A nanobody against a flavin reductase like domain-containing protein

Let's begin with the surface our binder covers. It lies on a flavin reductase like domain-containing protein from Hyphomonadaceae, and it consists mostly of strands, with a short serine-asparagine loop joining two of them. The binder is a nanobody of 115 residues. All the structures and binding effects we discuss are computed, and none is measured.

The target's sequence is: MNIEKSNQSGFDSRAYRDALGCFGTGVCLVAADDANGKPRAITVNSFSSVSLHPPIILWSIDSQSDRYNLFTESELFSVNVLPASDAEVSTHFARYVEAELKGEQLARDSNGVPVYTGALAQFVCRTSWRQKAGDHVVIFGDVIGFNSRDGDALGFFRGNYTSHSIPDLK

The starting nanobody is: QVQLVESGGGLVQAGGSLRLSCAASGFTFSETGIAWYRQAPGKEREWVAAIGRSGSTIKYADSVKGRFTISRDNAKNTVYLQMNSLKPEDTAVYYCYVTFSGEYWGQGTQVTVSA

This is the structural model for those sequences.
């Protein structure tokens, strides 16, 4: 049997992650109510727009994530683009399993979906479709509402936080 | 243009009932969730209830569960908030709210609950 088939890439894991890190991203919170109605969130940088007509986005979650069941079972969720000032918010929702949006961080859209009040943009989504892709599940969302505001965005580049400034152009 | 027009507010005694209406236009009503918020004098706006496009996804703030009922009539492009067992703390301006291409608020309707 060819054991190398399960490891056929032979990639140095660190070198591969470093190469992936050359693609700068934004940072988002994905939020949904858990089974008890508590608004939970997770930090991701896997957000992408997919379609304008109809409006579709995607993101992905690790199959071994402690919040995997929450987000793969949710009918409704929000994607919340983080402003440059929210590196600590990003770290919090990346690390803490039972992290909950609370107090002044929590609002709800017109569908009752939890959203992050500090976000530059909020995309409220109905889960459309899920696709397993290796060690992740890709989650597609039909966008049913959105809003945005001005501000600098939190970035992630080469494994570090950075920012995306509003351009000062002519 | 998205338009949201609330009605049905008024003065009522504690323990009484009111039904608020929100007439909506300028968006695909049947595909859009609609929420109620309220704002008491000197307070921030507070989410009250939301109803999804199908009417099957309904959520309430803890402070109103069991007393308020949200419903919708897609044929009339209208959302209702039936408010029973009213308390003085329910006194507020009630706003209809939608997120569609941005955030949209109605003008509000005043509800006053006297002791």
């Amino acid at each position: 049997m060819n054991i190398e088939k399960s490891n056929q890439s032979g990639f140095d894991s660190r070198a591969y992650r470093d190469a992936l890190g050359c693609f700068g991203t934004g940072v988002c919170l994905v939020a949904a109510d858990d089974a008890n109605g508590k608004p939970r969130a997770i930090t991701v940088n896997s957000f992408s727009s997919v379609s304008l007509h109809p409006p579709i986005i995607l993101w992905s979650i690790d199959s071994q994530s402690d919040r995997y069941n929450l987000f793969t079972e949710s009918e409704l969720f929000s994607v919340n683009v983080l402003p440059a000032s929210d590196a600590e918010v990003s770290t919090h929702f990346a690390r803490y399993v039972e992290a909950e949006l609370k107090g002044e961080q929590l609002a709800r859209d017109s569908n009752g979906v939890p959203v992050y009040t500090g976000a530059l943009a909020q995309f409220v989504c109905r889960t459309s479709w899920r696709q397993k892709a290796g060690d992740h599940v890709v989650i597609f969302g039909d966008v049913i509402g959105f809003n945005s505001r001005d501000g600098d965005a939190l970035g992630f580049f080469r494994g570090n936080y950075t920012s995306h400034s509003i351009p000062d152009l002519k | 243009q998205v338009q949201l027009v609330e009605s049905g507010g008024g003065l009522v005694q504690a323990g009484g009932s009111l039904r608020l209406s929100c007439a909506a236009s300028g968006f695909t009503f049947s595909e859009t969730g609609i929420a109620w918020y309220r704002q008491a004098p000197g307070k921030e706006r507070e989410w009250v209830a939301a109803i999804g496009r199908s009417g099957s996804t309904i959520k309430y703030a803890d402070s109103v569960k069991g007393r308020f009922t949200i419903s919708r009539d897609n044929a009339k492009n209208t959302v209702y908030l039936q408010m029973n067992s009213l308390k003085p703390e329910d006194t507020a301006v009630y706003y209809c709210y939608v997120t569609f291409s941005g955030e949209y608020w109605g003008q509000g309707t005043q509800v006053t609950v006297s002791a």

We number straight along each chain, without an antibody numbering scheme. The target's loop is Ser110 and Asn111, and all three CDRs, the nanobody's binding loops, meet it. Beside it, the binder's framework residues Tyr37 and Trp47 hold target Arg108, while the backbone of Phe100 and Gly102 in CDR3 hydrogen-bonds to that of target Phe146. Every swap is in the binder, and each mutant is built on and compared with the running best, initially this starting design.

Our first mutant is I34M/R53K. Ile34 in CDR1 shares a backbone hydrogen bond with target Ser110, and Arg53 in CDR2 sits near another positive charge, target Arg126. Predicted engagement of the target stays about the same. Met34 keeps the backbone bond, Lys53 finds no steady partner, and binder Thr99 stops packing against target Gly145. The swaps may be too mild to matter here, or may offset each other, and we keep neither.

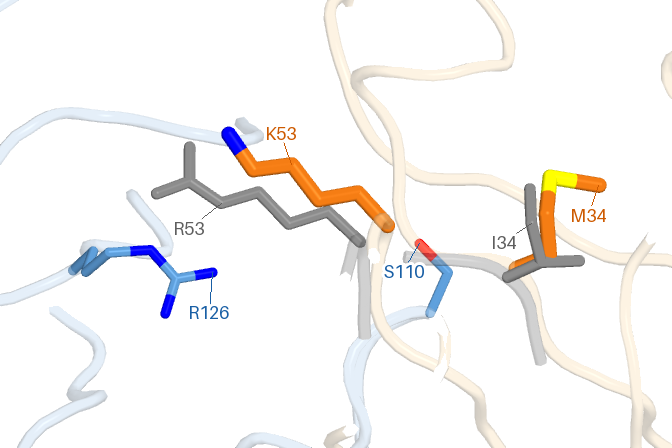
The I34M/R53K swaps beside target Ser110 and Arg126, with old side chains in gray, new ones in orange and target residues in blue. Throughout, dashed lines are the polar contacts of just the one model drawn; the text counts only contacts that most of the models share.

Next comes R53L/K59Q, both in CDR2. Arg53 neighbors target Arg126, while Lys59 forms a salt bridge with target Asp33, lies near target Arg108, and both rests on target Gly112 and hydrogen-bonds to its backbone. In the prediction, this pair seems to hurt binding badly. The nanobody can no longer be placed reliably. Neutral glutamine cannot form the salt bridge, which is a plausible cause, though the leucine may share the blame.

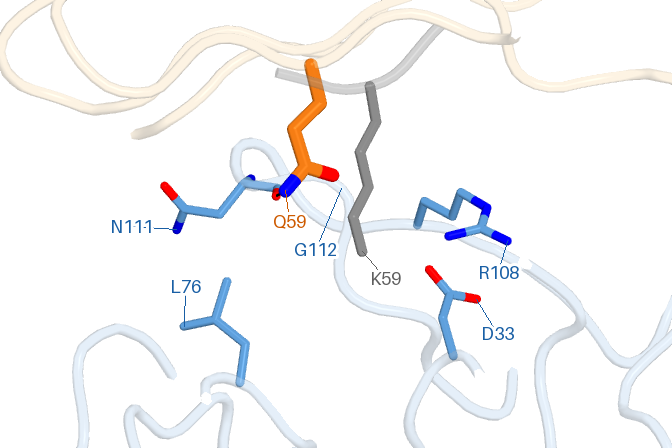
The K59Q swap among target Asp33, Arg108 and Gly112.

Now take G33L/G52Y. The backbone of Gly33 in CDR1 hydrogen-bonds to target Ser110 and Asn111, and Gly52 in CDR2 just grazes that asparagine. The binder carrying these swaps falls far short of the running best in modelled binding. No dependable complex emerges, perhaps because two large side chains crowd the target's loop.

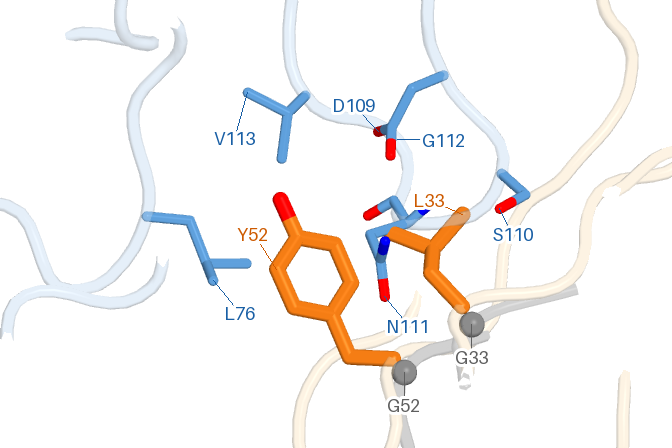
G33L/G52Y laid onto the earlier design's pose, near target Leu76, Ser110 and Asn111.

With A35G/Y97F, we change Ala35 in CDR1, which rests against target Ser110, and Tyr97 in CDR3, which lies on target Asp109 and Ser110. The binder is now predicted to bind more readily. Phe97 keeps the ring's packing, Gly35 only brushes Ser110, and binder Thr99 loses its packing against target Phe146. Dropping the tyrosine hydroxyl may make the ring cheaper to bury, but we cannot separate the two swaps. Both enter the running best.

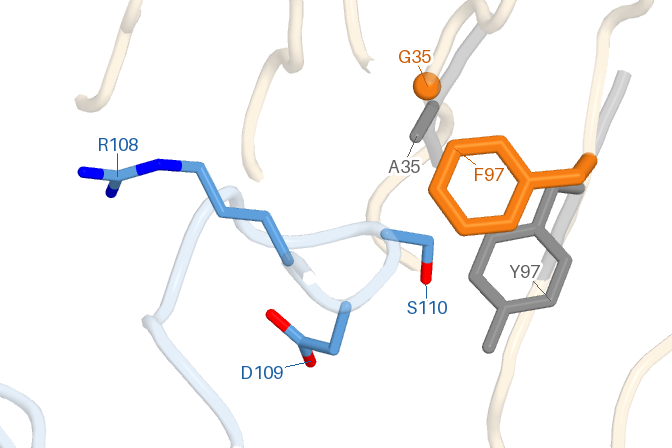
A35G/Y97F beside target Arg108, Asp109 and Ser110.

On that design we try G33I/T99N. Gly33 here bonds to target Ser110 through its backbone, and Thr99 in CDR3 hydrogen-bonds to the same serine through both backbone and side chain. With these swaps built in, the target is expected to find the binder a far looser partner. Its position becomes uncertain. Isoleucine may obstruct the loop, or asparagine may fail to reproduce threonine's bonding geometry.

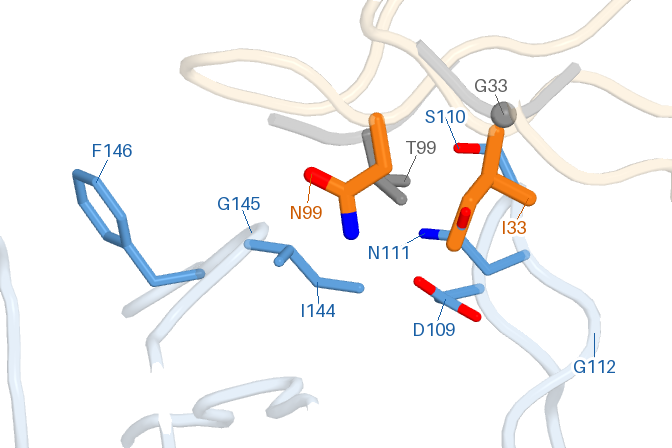
G33I/T99N overlaid on the earlier pose, with target Ser110, Asn111 and Phe146.

Now consider I34M alone, at the residue whose backbone pairs with that of target Ser110. Computed engagement wanes sharply. There is no trustworthy pose, and a backbone contact does not explain why this side chain should matter. Position 34 usually points into a nanobody's core, so the effect may come through the shape of CDR1.

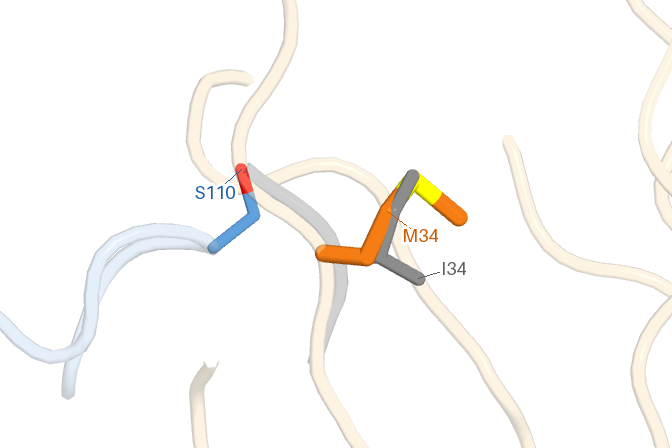
I34M placed on the earlier pose, beside target Ser110.

The next mutant is G35A/G52V. Both glycines make only glancing contact, Gly35 with target Ser110 and Gly52 with target Asn111. This pair seems to help predicted binding greatly. The restored Ala35 sits against Ser110 again, and Val52 lightly touches target Leu76 and Asn111. The methyl group probably fills a small gap, and valine may steady CDR2, though neither can claim the gain alone. The running best becomes the starting design plus G52V/Y97F.

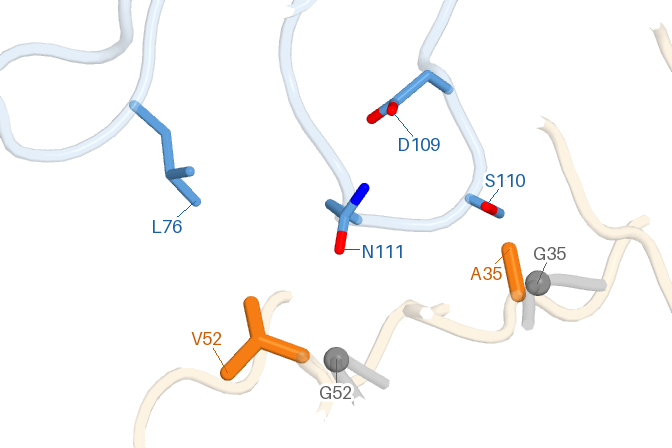
G35A/G52V with target Leu76, Asp109, Ser110 and Asn111.

We turn to G33Y, replacing the glycine whose backbone bonds to target Ser110 and Asn111. This binder is computed to underperform the running best by a wide margin. It has no reliable docking position, and this time a single swap is responsible. The likely reading is that the backbone approaches the loop too closely to leave room for a ring.

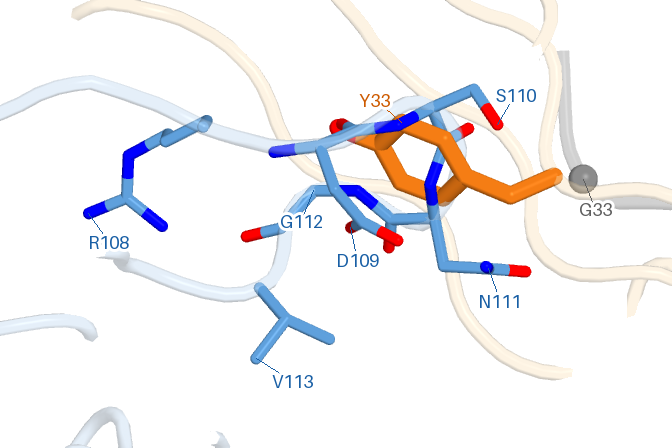
G33Y superimposed on the earlier pose, against target Arg108 through Val113.

F97H/T99Y changes two CDR3 residues that share partners: Phe97 lies against target Asp109 and Ser110, and Thr99 hydrogen-bonds to both. The binder is now predicted to bind far less readily. We get no credible arrangement to inspect. Tyrosine is probably too long to put its hydroxyl where threonine's sits, and histidine offers a smaller, more polar packing face.

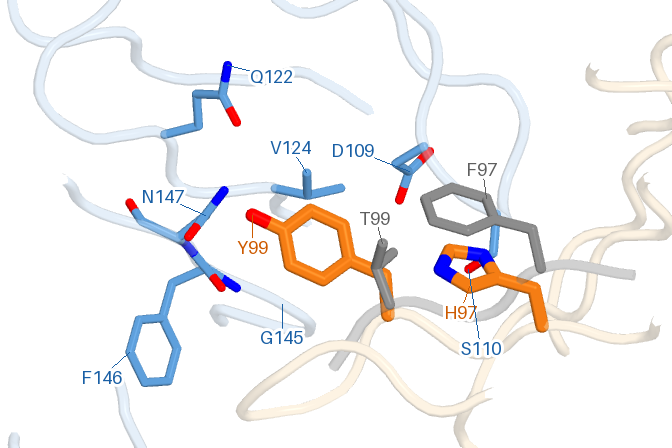
F97H/T99Y near target Asp109, Ser110 and Phe146.

In I34T/A50Q, we replace Ile34, with its backbone bond to target Ser110, and Ala50 in CDR2, which nestles against target Asn111. Given these swaps, the target is expected to find a much looser partner. The complex is left undefined. Glutamine may overfill the space by Asn111, while threonine may support CDR1 less well from within.

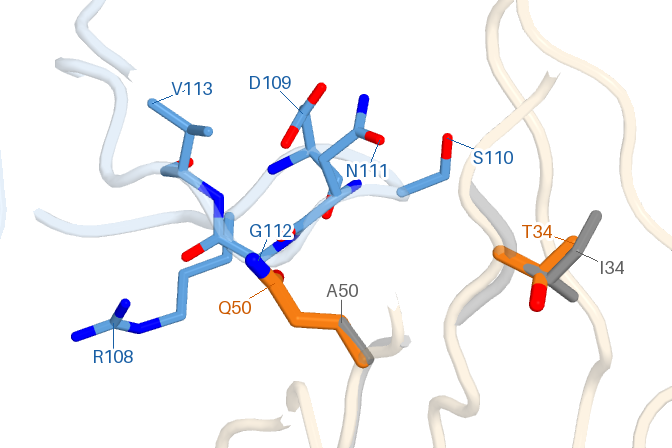
I34T/A50Q laid onto the earlier pose, around target Ser110 and Asn111.

Then we have G33Q/A35Y. Gly33 supplies backbone bonds to target Ser110 and Asn111, and Ala35 sets its methyl group against that serine. Modelled engagement drops steeply. No convincing pose remains, plausibly because both new side chains need space that the target's loop occupies.

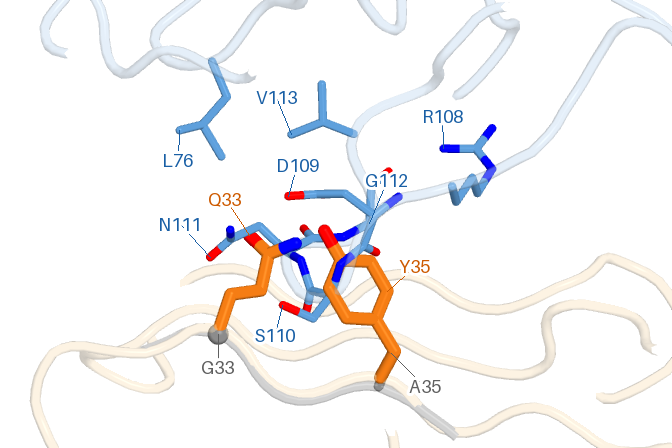
G33Q/A35Y overlaid on the earlier pose, with target Asp109, Ser110 and Asn111.

We come back to I34M, now in a binder with Ala35 and Val52, where Ile34 still pairs its backbone with target Ser110. The swap seems to help binding in this prediction, and it joins the running best. Met34 makes the same backbone bond, so the contacts do not explain the gain. Recall that it is about neutral alongside R53K and very harmful in the design with Gly35 and Gly52. Its value apparently depends on its neighbors, perhaps through packing inside the nanobody.

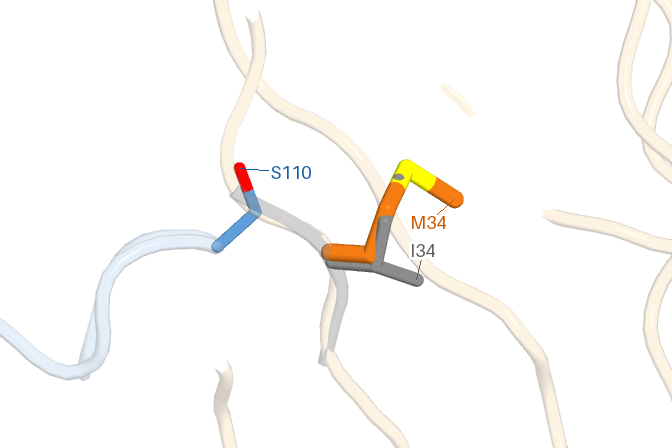
I34M beside target Ser110.

A35S adds a hydroxyl to the alanine that rests on target Ser110. The resulting binder trails the running best by a long way in predicted binding. Ser35 still packs against Ser110, so there is no lost contact to point to. One possibility is that the hydroxyl gives up water in this snug spot without gaining a hydrogen bond in return.

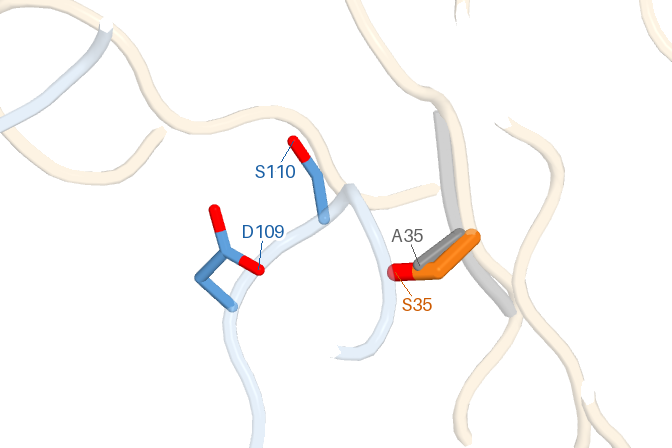
A35S next to target Asp109 and Ser110.

G33A/A35G in effect moves a methyl group, from Ala35, lying on target Ser110, to Gly33, bonded to target Ser110 and Asn111. The binder is now computed to bind much less readily. It cannot be positioned with confidence. Even alanine may be too large at 33, although the loss of packing at 35 could contribute.

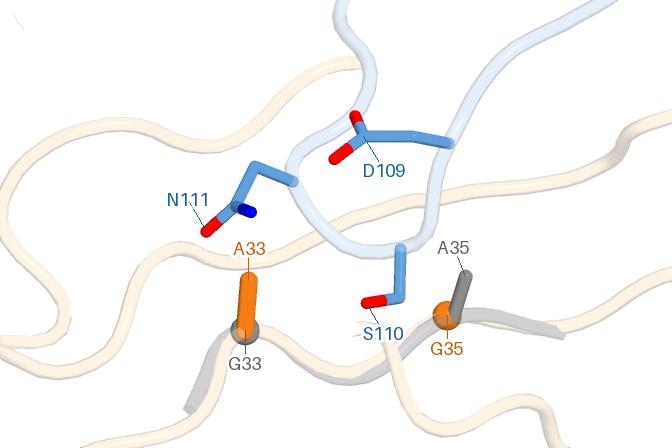
G33A/A35G set on the earlier pose, by target Asp109, Ser110 and Asn111.

Now take G33R/T99N. Gly33 hydrogen-bonds to target Ser110 and Asn111, and Thr99 to target Asp109 and Ser110. With this pair in place, the target is predicted to find the nanobody a far weaker partner. No settled binding mode appears. Arginine's bulk and the loss of threonine's hydroxyl could each disrupt the bonds around the loop.

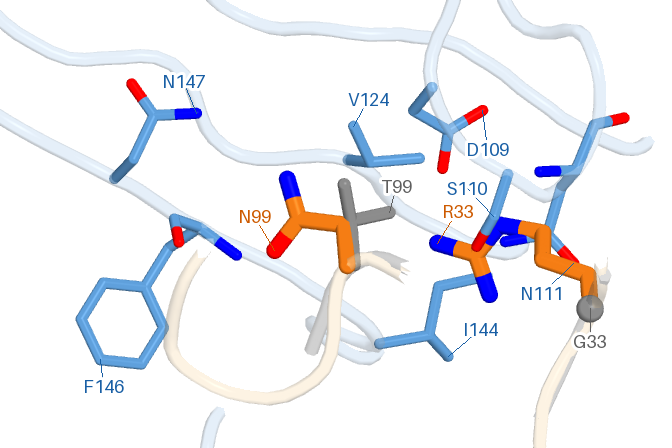
G33R/T99N superimposed on the earlier pose, with target Asp109, Ser110, Asn111 and Phe146.

In G33M/F97Y, the swaps fall on Gly33, with its backbone bonds to target Ser110 and Asn111, and Phe97, which covers target Asp109 and Ser110. Predicted engagement falls off heavily. The placement is again unreliable. Since the starting design docks with Tyr97, methionine at 33 is the likelier cause.

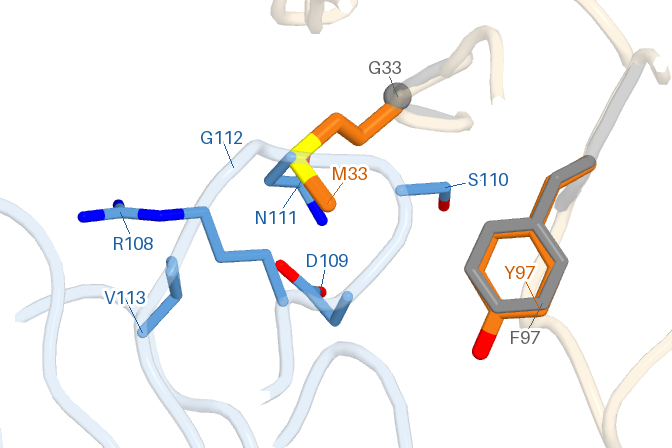
G33M/F97Y laid onto the earlier pose, along target Arg108 through Val113.

Our best design overall is therefore the starting nanobody with I34M/G52V/Y97F. Its predicted binding is far better than the start's, and its interface is modelled with confidence. In that complex, binder Val52 packs against target Asn111, and binder Arg53 against target Arg126 despite their like charges.

Its sequence is: QVQLVESGGGLVQAGGSLRLSCAASGFTFSETGMAWYRQAPGKEREWVAAIVRSGSTIKYADSVKGRFTISRDNAKNTVYLQMNSLKPEDTAVYYCFVTFSGEYWGQGTQVTVSA

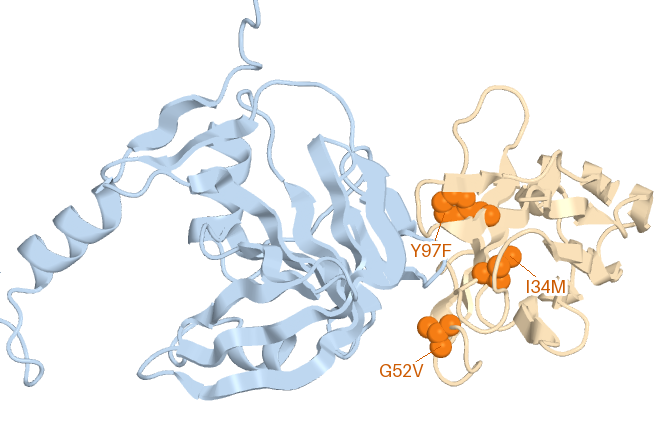
The whole final complex, with the target in pale blue, the binder in pale orange and the I34M/G52V/Y97F side chains as orange spheres.

So what does this target want? The predictions favor a close fit around its Ser110 and Asn111, made from backbone hydrogen bonds and small side chains. On the binder, that means glycine at 33, alanine at 35 and 50, and threonine at 99 to bond with target Asp109 and Ser110. They favor a compact hydrophobic valine at 52 and a phenylalanine ring at 97, though neither is tested alone, and methionine at 34 when Ala35 and Val52 are present. Around this center, the best design keeps Lys59 paired with target Asp33, Tyr37 and Trp47 on target Arg108, and the CDR3 backbone along target Phe146.

Above all, the predictions argue against a side chain at binder position 33, since every mutant with one fares far worse, although only tyrosine is tried by itself. They also disfavor even a small polar group at 35. With less certainty, because these swaps come in pairs, they warn against long or bulky residues at 35, 50 and 52, and against giving up Thr99 or the charge of Lys59.